The target is an SH3b domain-containing protein from Pseudomonadota. Its binding site combines a hydrophobic patch on a short helix with strands and loops bearing charged side chains.

Target sequence: MRAAVAGFMVAAALGASAAEAQRRQVPYWVSIAAREALMRTGPGTNYPATWKYVRPGLPLRVIQVHEDWRRVEDPEGERGWVKGILLSEQRTAIVVGQTGELHAKADGGSRLEWRVAPGVIGKVDKCGGGWCRFDVKGRRGYIETRSLWGVAQDEAVD

Starting 66-residue minibinder: METKAERLVRILREAMEDQKDSEYAEEELDRIFAKLRAEIDDPEDLKILLQAVDELRAEIRAAKAQ

The target's Ile85 and Leu86 form the patch. Ala33, Ala34, Arg35 and Glu36 supply a loop, and Leu38, Arg40, Asp68 and Lys83 also line the site. The binder has three helices and faces the site with the first two and their connecting loop.

All structures and outcomes here are computational predictions, with no experimental measurement behind them. Each candidate carries edits to the incumbent, the best binder so far, and is compared with it.

## Candidate 1: Q19F+Y24H+R37K

The binder's Gln19, in helix 1, hydrogen-bonds to the backbone of target Glu36. Its loop residue Tyr24 rests on target Arg35, while Arg37 in helix 2 has no lasting partner.

The candidate scores above the starting design and becomes the incumbent. Phe19 lies against target Ala34, Glu36 and Leu86, His24 adds a hydrogen bond to Arg35, and Lys37 stays off the interface. Covering nonpolar surface with an aromatic ring plausibly helps, though the edits cannot be credited separately.

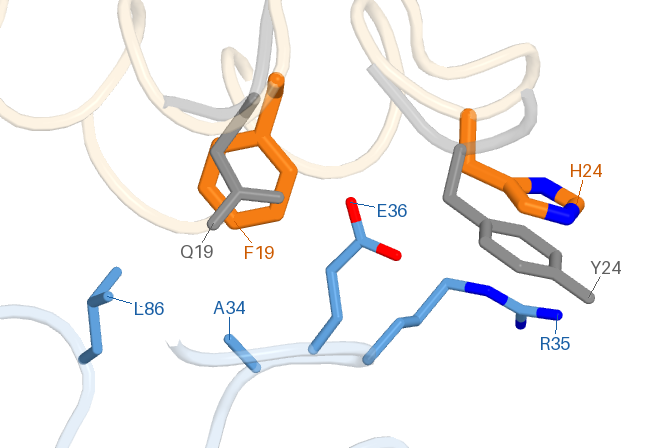
Q19F and Y24H beside target Ala34, Arg35, Glu36 and Leu86, with old side chains gray, new ones orange and target residues blue. The close-ups each come from a single predicted structure, whose polar contacts are dashed; only those that persist from model to model count as bonds in the text.

## Candidate 2: E28I+R31M

Both edits are in helix 2. Binder Glu28 touches target Ala34 and Arg35, bonding to the latter's backbone, and Arg31 lies over Ala33 and Ala34.

The modelled interaction gets stronger, and both edits are carried forward. Ile28 meets target Glu36, Met31 extends its reach to Leu86, and binder Ser22 gains a hydrogen bond to Glu36. Nonpolar side chains probably suit this surface because they can be buried without stripping water from a charge.

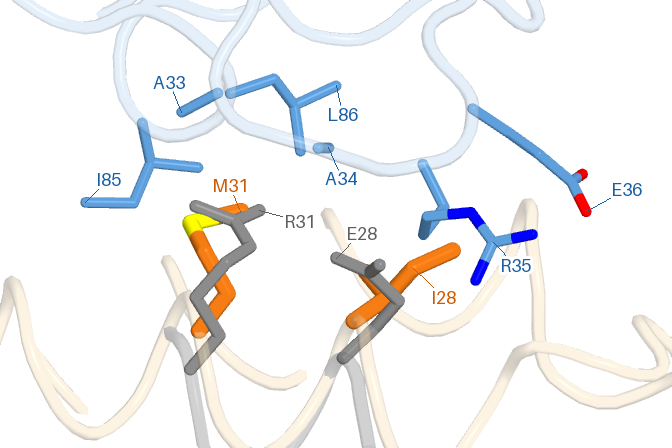
E28I and R31M near target Ala33 to Glu36, Ile85 and Leu86.

## Candidate 3: R10Y+I28E

Binder Arg10, in helix 1, forms a salt bridge with target Asp68, and Ile28 leans on Glu36.

The calculation disfavors this pair, so the incumbent stands. Tyr10 finds no stable partner. Glu28 hydrogen-bonds to the target loop's backbone, but binder Ile32 leaves target Ile85. The new bonds apparently fail to repay the lost ion pair and hydrophobic contact.

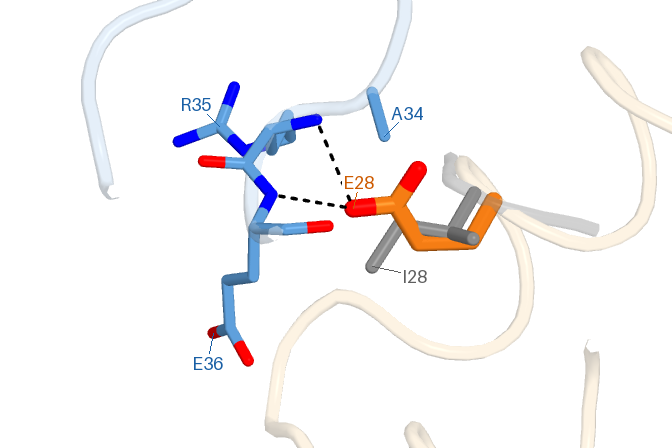
I28E beside target Ala34, Arg35 and Glu36.

## Candidate 4: A15I+S22K+K35S

Binder Ala15 in helix 1 sits against target Lys83, and Ser22 in the loop bonds to Glu36. Lys35 in helix 2 lies along target Ile85 and bonds to the Leu87 backbone.

By the model, this candidate is much less likely to bind, and it is dropped. No reliable arrangement of the complex emerges. Serine is probably too short to replace lysine, and isoleucine may crowd the space alanine occupied.

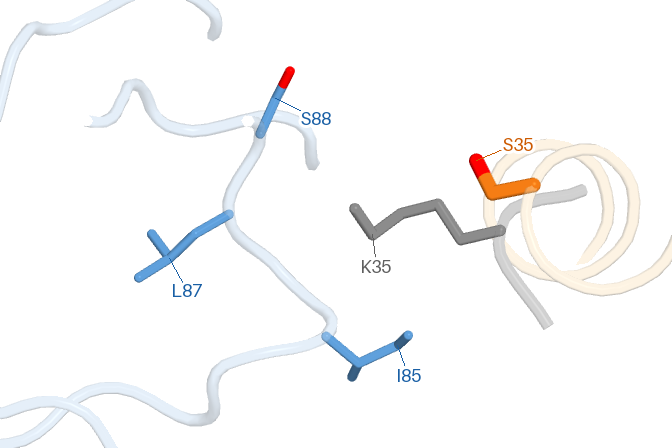
K35S laid onto the incumbent's pose, near target Ile85, Leu87 and Ser88.

## Candidate 5: R10N+I11R+K35M

Binder Arg10 pairs with target Asp68, and its helix 1 neighbor Ile11 touches Ile85. Lys35 contacts both Ile85 and the Leu87 backbone.

The result scores far below the incumbent. Asn10 loses the salt bridge, Arg11 only grazes Asp68 and Ile85, and binder Ile32 slips off Ile85. Met35 touches target Ile85 and Ser88 but cannot donate lysine's hydrogen bond. Polar anchoring and hydrophobic cover seem to erode together.

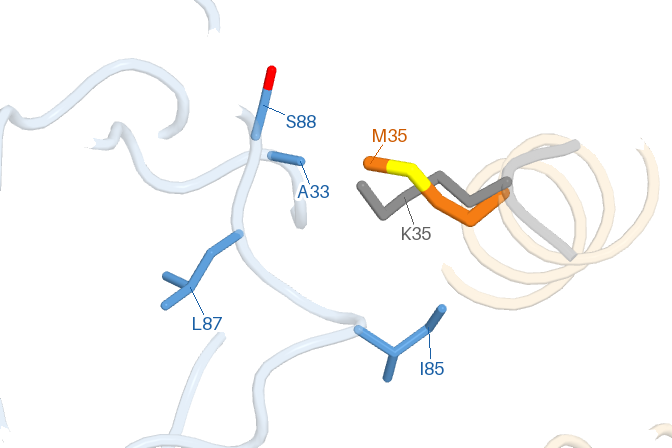
K35M among target Ala33, Ile85, Leu87 and Ser88.

## Candidate 6: A15I+H24D+I28R

Binder Ala15 abuts target Lys83. His24 bonds to Arg35 and, like Ile28, rests against Glu36.

The calculation strongly disfavors these edits, and the binding geometry becomes uncertain. Aspartate and arginine look complementary to the target's Arg35 and Glu36, but may fit less closely than the residues they replace. Crowding by Ile15 is another possibility.

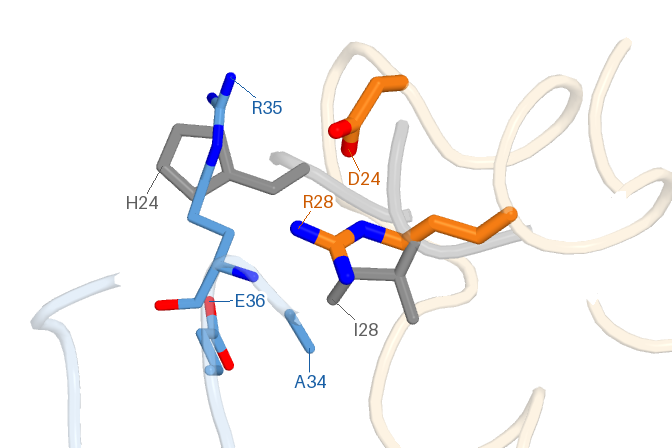
H24D and I28R with target Ala34, Arg35 and Glu36.

## Candidate 7: D18K+S22D

In helix 1, binder Asp18 touches target Leu38 and forms a salt bridge with Arg40. Ser22 hydrogen-bonds to target Glu36.

The modelled interaction gets much weaker, and the incumbent remains. The binder cannot be placed with confidence. Repulsion is a likely cause, since the old pose would put lysine near target Arg40 and aspartate near Glu36.

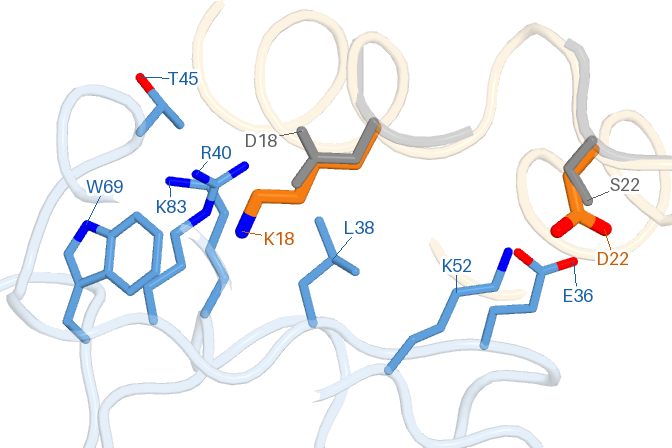
D18K and S22D laid onto the incumbent's pose, with target residues including Glu36, Leu38 and Arg40.

## Candidate 8: R7Y+E14L+I28M

In helix 1, binder Arg7 only brushes target Asp68, while Glu14 forms a salt bridge with Lys83. Ile28 touches target Glu36.

This candidate scores below the incumbent. Tyr7 hydrogen-bonds to Asp68 and Met28 spans Arg35 and Glu36, but Leu14 scarcely reaches target Thr45 and Lys83. Binder Phe19 moves from Leu86 toward Ala37 and Leu38, Met31 also leaves Leu86, and Ile32 leaves Ile85. These losses on the patch, with the missing salt bridge, probably outweigh the gains.

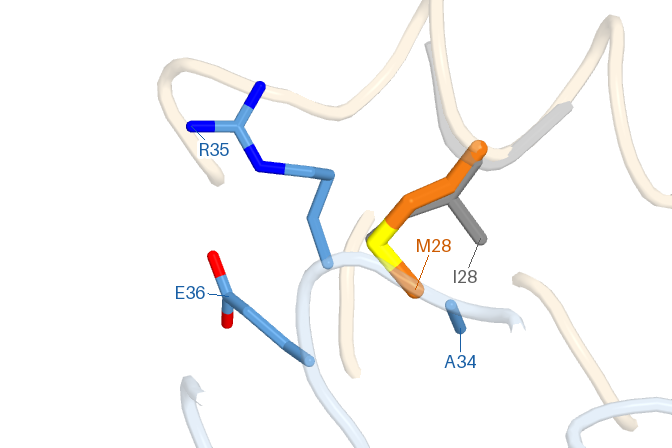
I28M next to target Ala34, Arg35 and Glu36.

## Candidate 9: D18I+I32Y

Binder Asp18 engages target Leu38 and Arg40. Ile32, in helix 2, sits on both Ile85 and Leu86.

Binding is far less likely by the model, which finds no dependable pose. Isoleucine cannot pair with Arg40, and tyrosine may be too large for the space over the patch. Either could account for the decline.

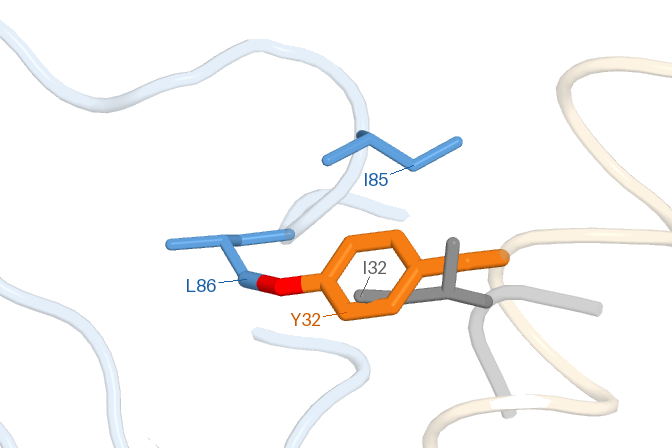
I32Y with target Ile85 and Leu86.

## Candidate 10: I11Q+A15D+M31L

Binder Ile11 contacts target Ile85, Ala15 contacts Lys83, and Met31 covers Ala33, Ala34 and Leu86.

The modelled interaction gets weaker, and the edits are discarded. Asp15 forms a salt bridge with target Lys83, but binder Glu14 loses its own, as does Arg10 with Asp68. Gln11 hardly meets Ile85, and Leu31 misses Leu86. The new ion pair seems merely to replace an old one while hydrophobic contact thins.

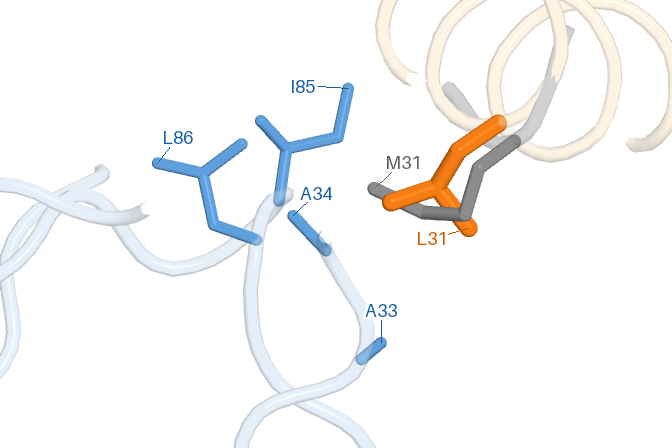
M31L near target Ala33, Ala34, Ile85 and Leu86.

## Candidate 11: A15Q+E27D+M31A

Binder Ala15 adjoins target Lys83. In helix 2, Glu27 forms a salt bridge with Arg35, and Met31 stretches from Ala33 and Ala34 to Leu86.

The candidate scores far below the incumbent. Asp27 keeps the bridge and Gln15 touches target Lys83 and Ile85, but Ala31 retains only Ala34. Binder Arg10 and Glu14 lose their salt bridges, and Ile11 leaves Ile85. The larger residue at 15 may displace helix 1, while the smaller one at 31 leaves surface uncovered.

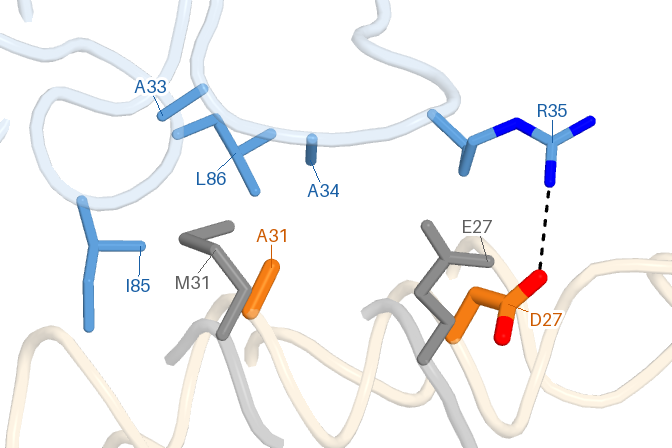
E27D and M31A with target Ala33, Ala34, Arg35, Ile85 and Leu86.

## Candidate 12: R7M+K35L

Binder Arg7 is in marginal contact with target Asp68. Lys35 runs along Ile85 and bonds to the Leu87 backbone.

The calculation disfavors this pair by a wide margin. The binder shifts, with Met7 just reaching target Leu14. Leu35 still touches Ile85 but lacks the hydrogen bond, and binder Arg10 and Ile11 lose Asp68 and Ile85, respectively. As with serine and methionine, the result is consistent with lysine's amino group helping to position the binder.

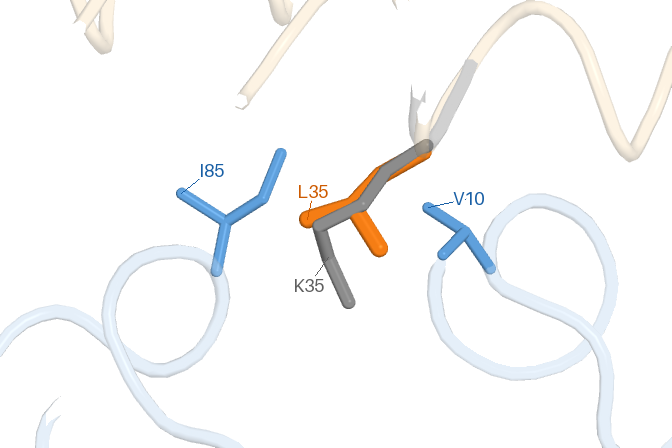
K35L near target Val10 and Ile85, with the old binder laid onto the new pose.

## Candidate 13: F19K+H24N+I28E

Binder Phe19, His24 and Ile28 all lie against target Glu36. Phe19 also reaches Leu86, and His24 bonds to Arg35.

The modelled interaction gets far weaker, with no trustworthy placement, and the incumbent holds. Removing the rings and the branched side chain probably dismantles the close fit around the target loop, and Glu28 may also repel Glu36.

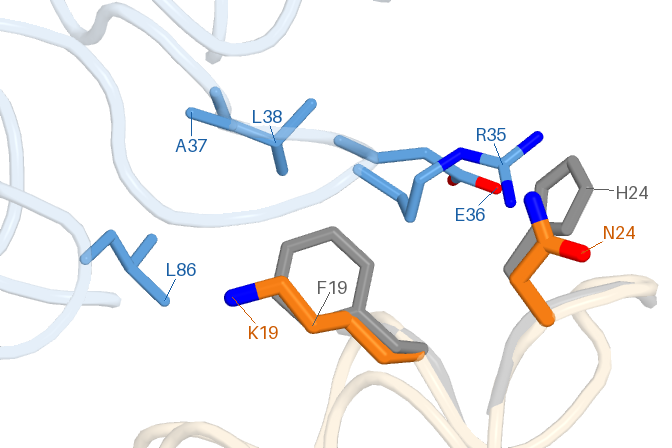
F19K and H24N laid onto the incumbent's pose, near target Arg35 to Leu38 and Leu86.

## Candidate 14: L8F+L50Q+A63R

Binder Leu8 is in helix 1, and Leu50 and Ala63 are in helix 3. None has a persistent contact with the target.

This candidate is more likely to bind, by the model, and becomes the incumbent. The new residues also stay off the target, so their contacts do not explain the gain. An indirect effect through the binder's fold is possible.

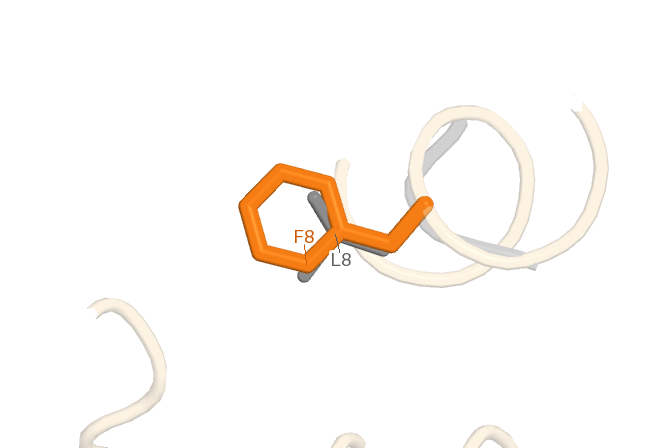
L8F, with no target residue close enough to be drawn.

## Candidate 15: F19V+I28V

Binder Phe19 touches target Glu36 and Leu86, and Ile28 touches Glu36.

The pair scores below the incumbent. Val19 keeps Glu36 but loses Leu86, and Val28 meets Ala34 instead of Glu36. Binder Arg10 and Glu14 also come near like charges, target Lys83 and Asp68 respectively. Hydrophobic character alone appears insufficient here without the reach of the larger side chains.

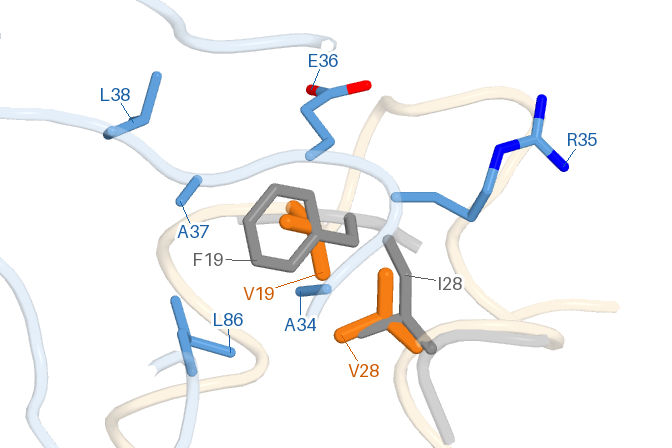
F19V and I28V among target Ala34 to Leu38 and Leu86.

## Candidate 16: R7K+E27K+I28A

In the current incumbent, binder Arg7 forms a salt bridge with target Asp68. Glu27 pairs with Arg35, and Ile28 rests on Glu36.

The calculation disfavors the candidate, which is set aside. Lys7 makes only a glancing contact with Asp68, Lys27 puts a positive charge beside Arg35, and Ala28 loses touch with the target. Binder His24 also loses its bond to Arg35 and its contact with Glu36. Repulsion and a looser fit at the loop probably both contribute.

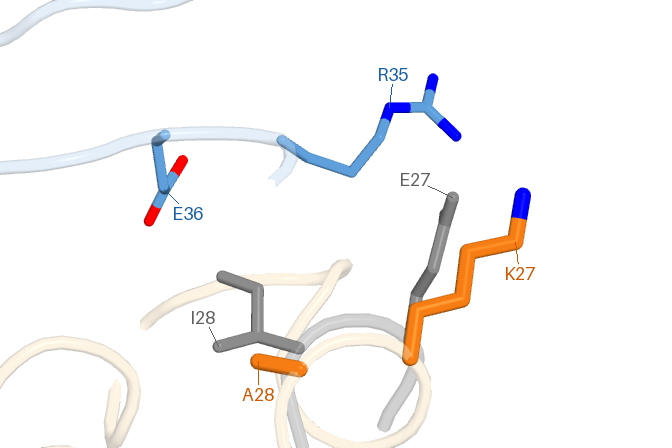
E27K and I28A facing target Arg35 and Glu36.

## Candidate 17: E14G+L36K

Binder Glu14 pairs with target Lys83, and Leu36 in helix 2 lies against Ile85.

By the model, binding is much less likely, and the incumbent is kept. Gly14 gives up the salt bridge and may destabilize helix 1. Lys36 still touches Ile85, but its charge is presumably a poor match for that hydrophobic surface.

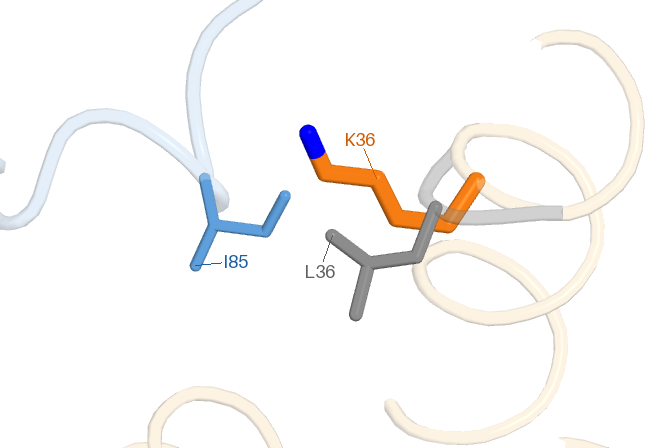
L36K beside target Ile85.

## The final design and its interface

Candidate 14 is the best overall. It carries L8F+Q19F+Y24H+E28I+R31M+R37K+L50Q+A63R, scores far above the starting design and has a confidently predicted interface.

Final sequence: METKAERFVRILREAMEDFKDSEHAEEILDMIFAKLKAEIDDPEDLKILQQAVDELRAEIRARKAQ

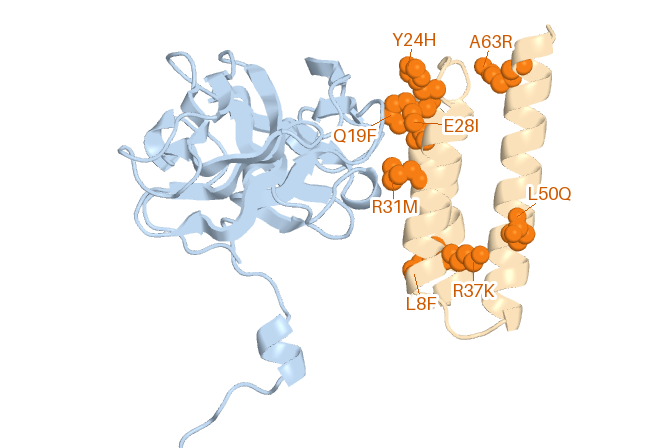
The final complex, with the target pale blue, the binder pale orange and side chains that differ from the start as orange spheres.

Because edits always came in groups, the preferences at individual positions are inferences. The predictions favor a hydrophobic center, with binder Ile11, Ile32 and Leu36 on target Ile85, and Phe19, Met31 and Ile32 on Leu86. Alanine at 15 suits the space beside target Lys83, and lysine at 35 both covers Ile85 and bonds to the Leu87 backbone. At the target's Arg35 and Glu36, the favored set is the hydrogen-bonding Ser22 and His24 with the nonpolar Ile28.

Around this center, the predictions favor complementary charges: binder Arg7 and Arg10 for target Asp68, Glu14 for Lys83, Asp18 for Arg40 and Glu27 for Arg35. They weigh against reversing these charges, shortening the side chains at 19, 28 and 31, enlarging those at 15 and 32, or placing charged and polar groups at 11 and 36. In these models, a new polar contact is a poor trade when it comes with lost cover of the target's Ile85 and Leu86.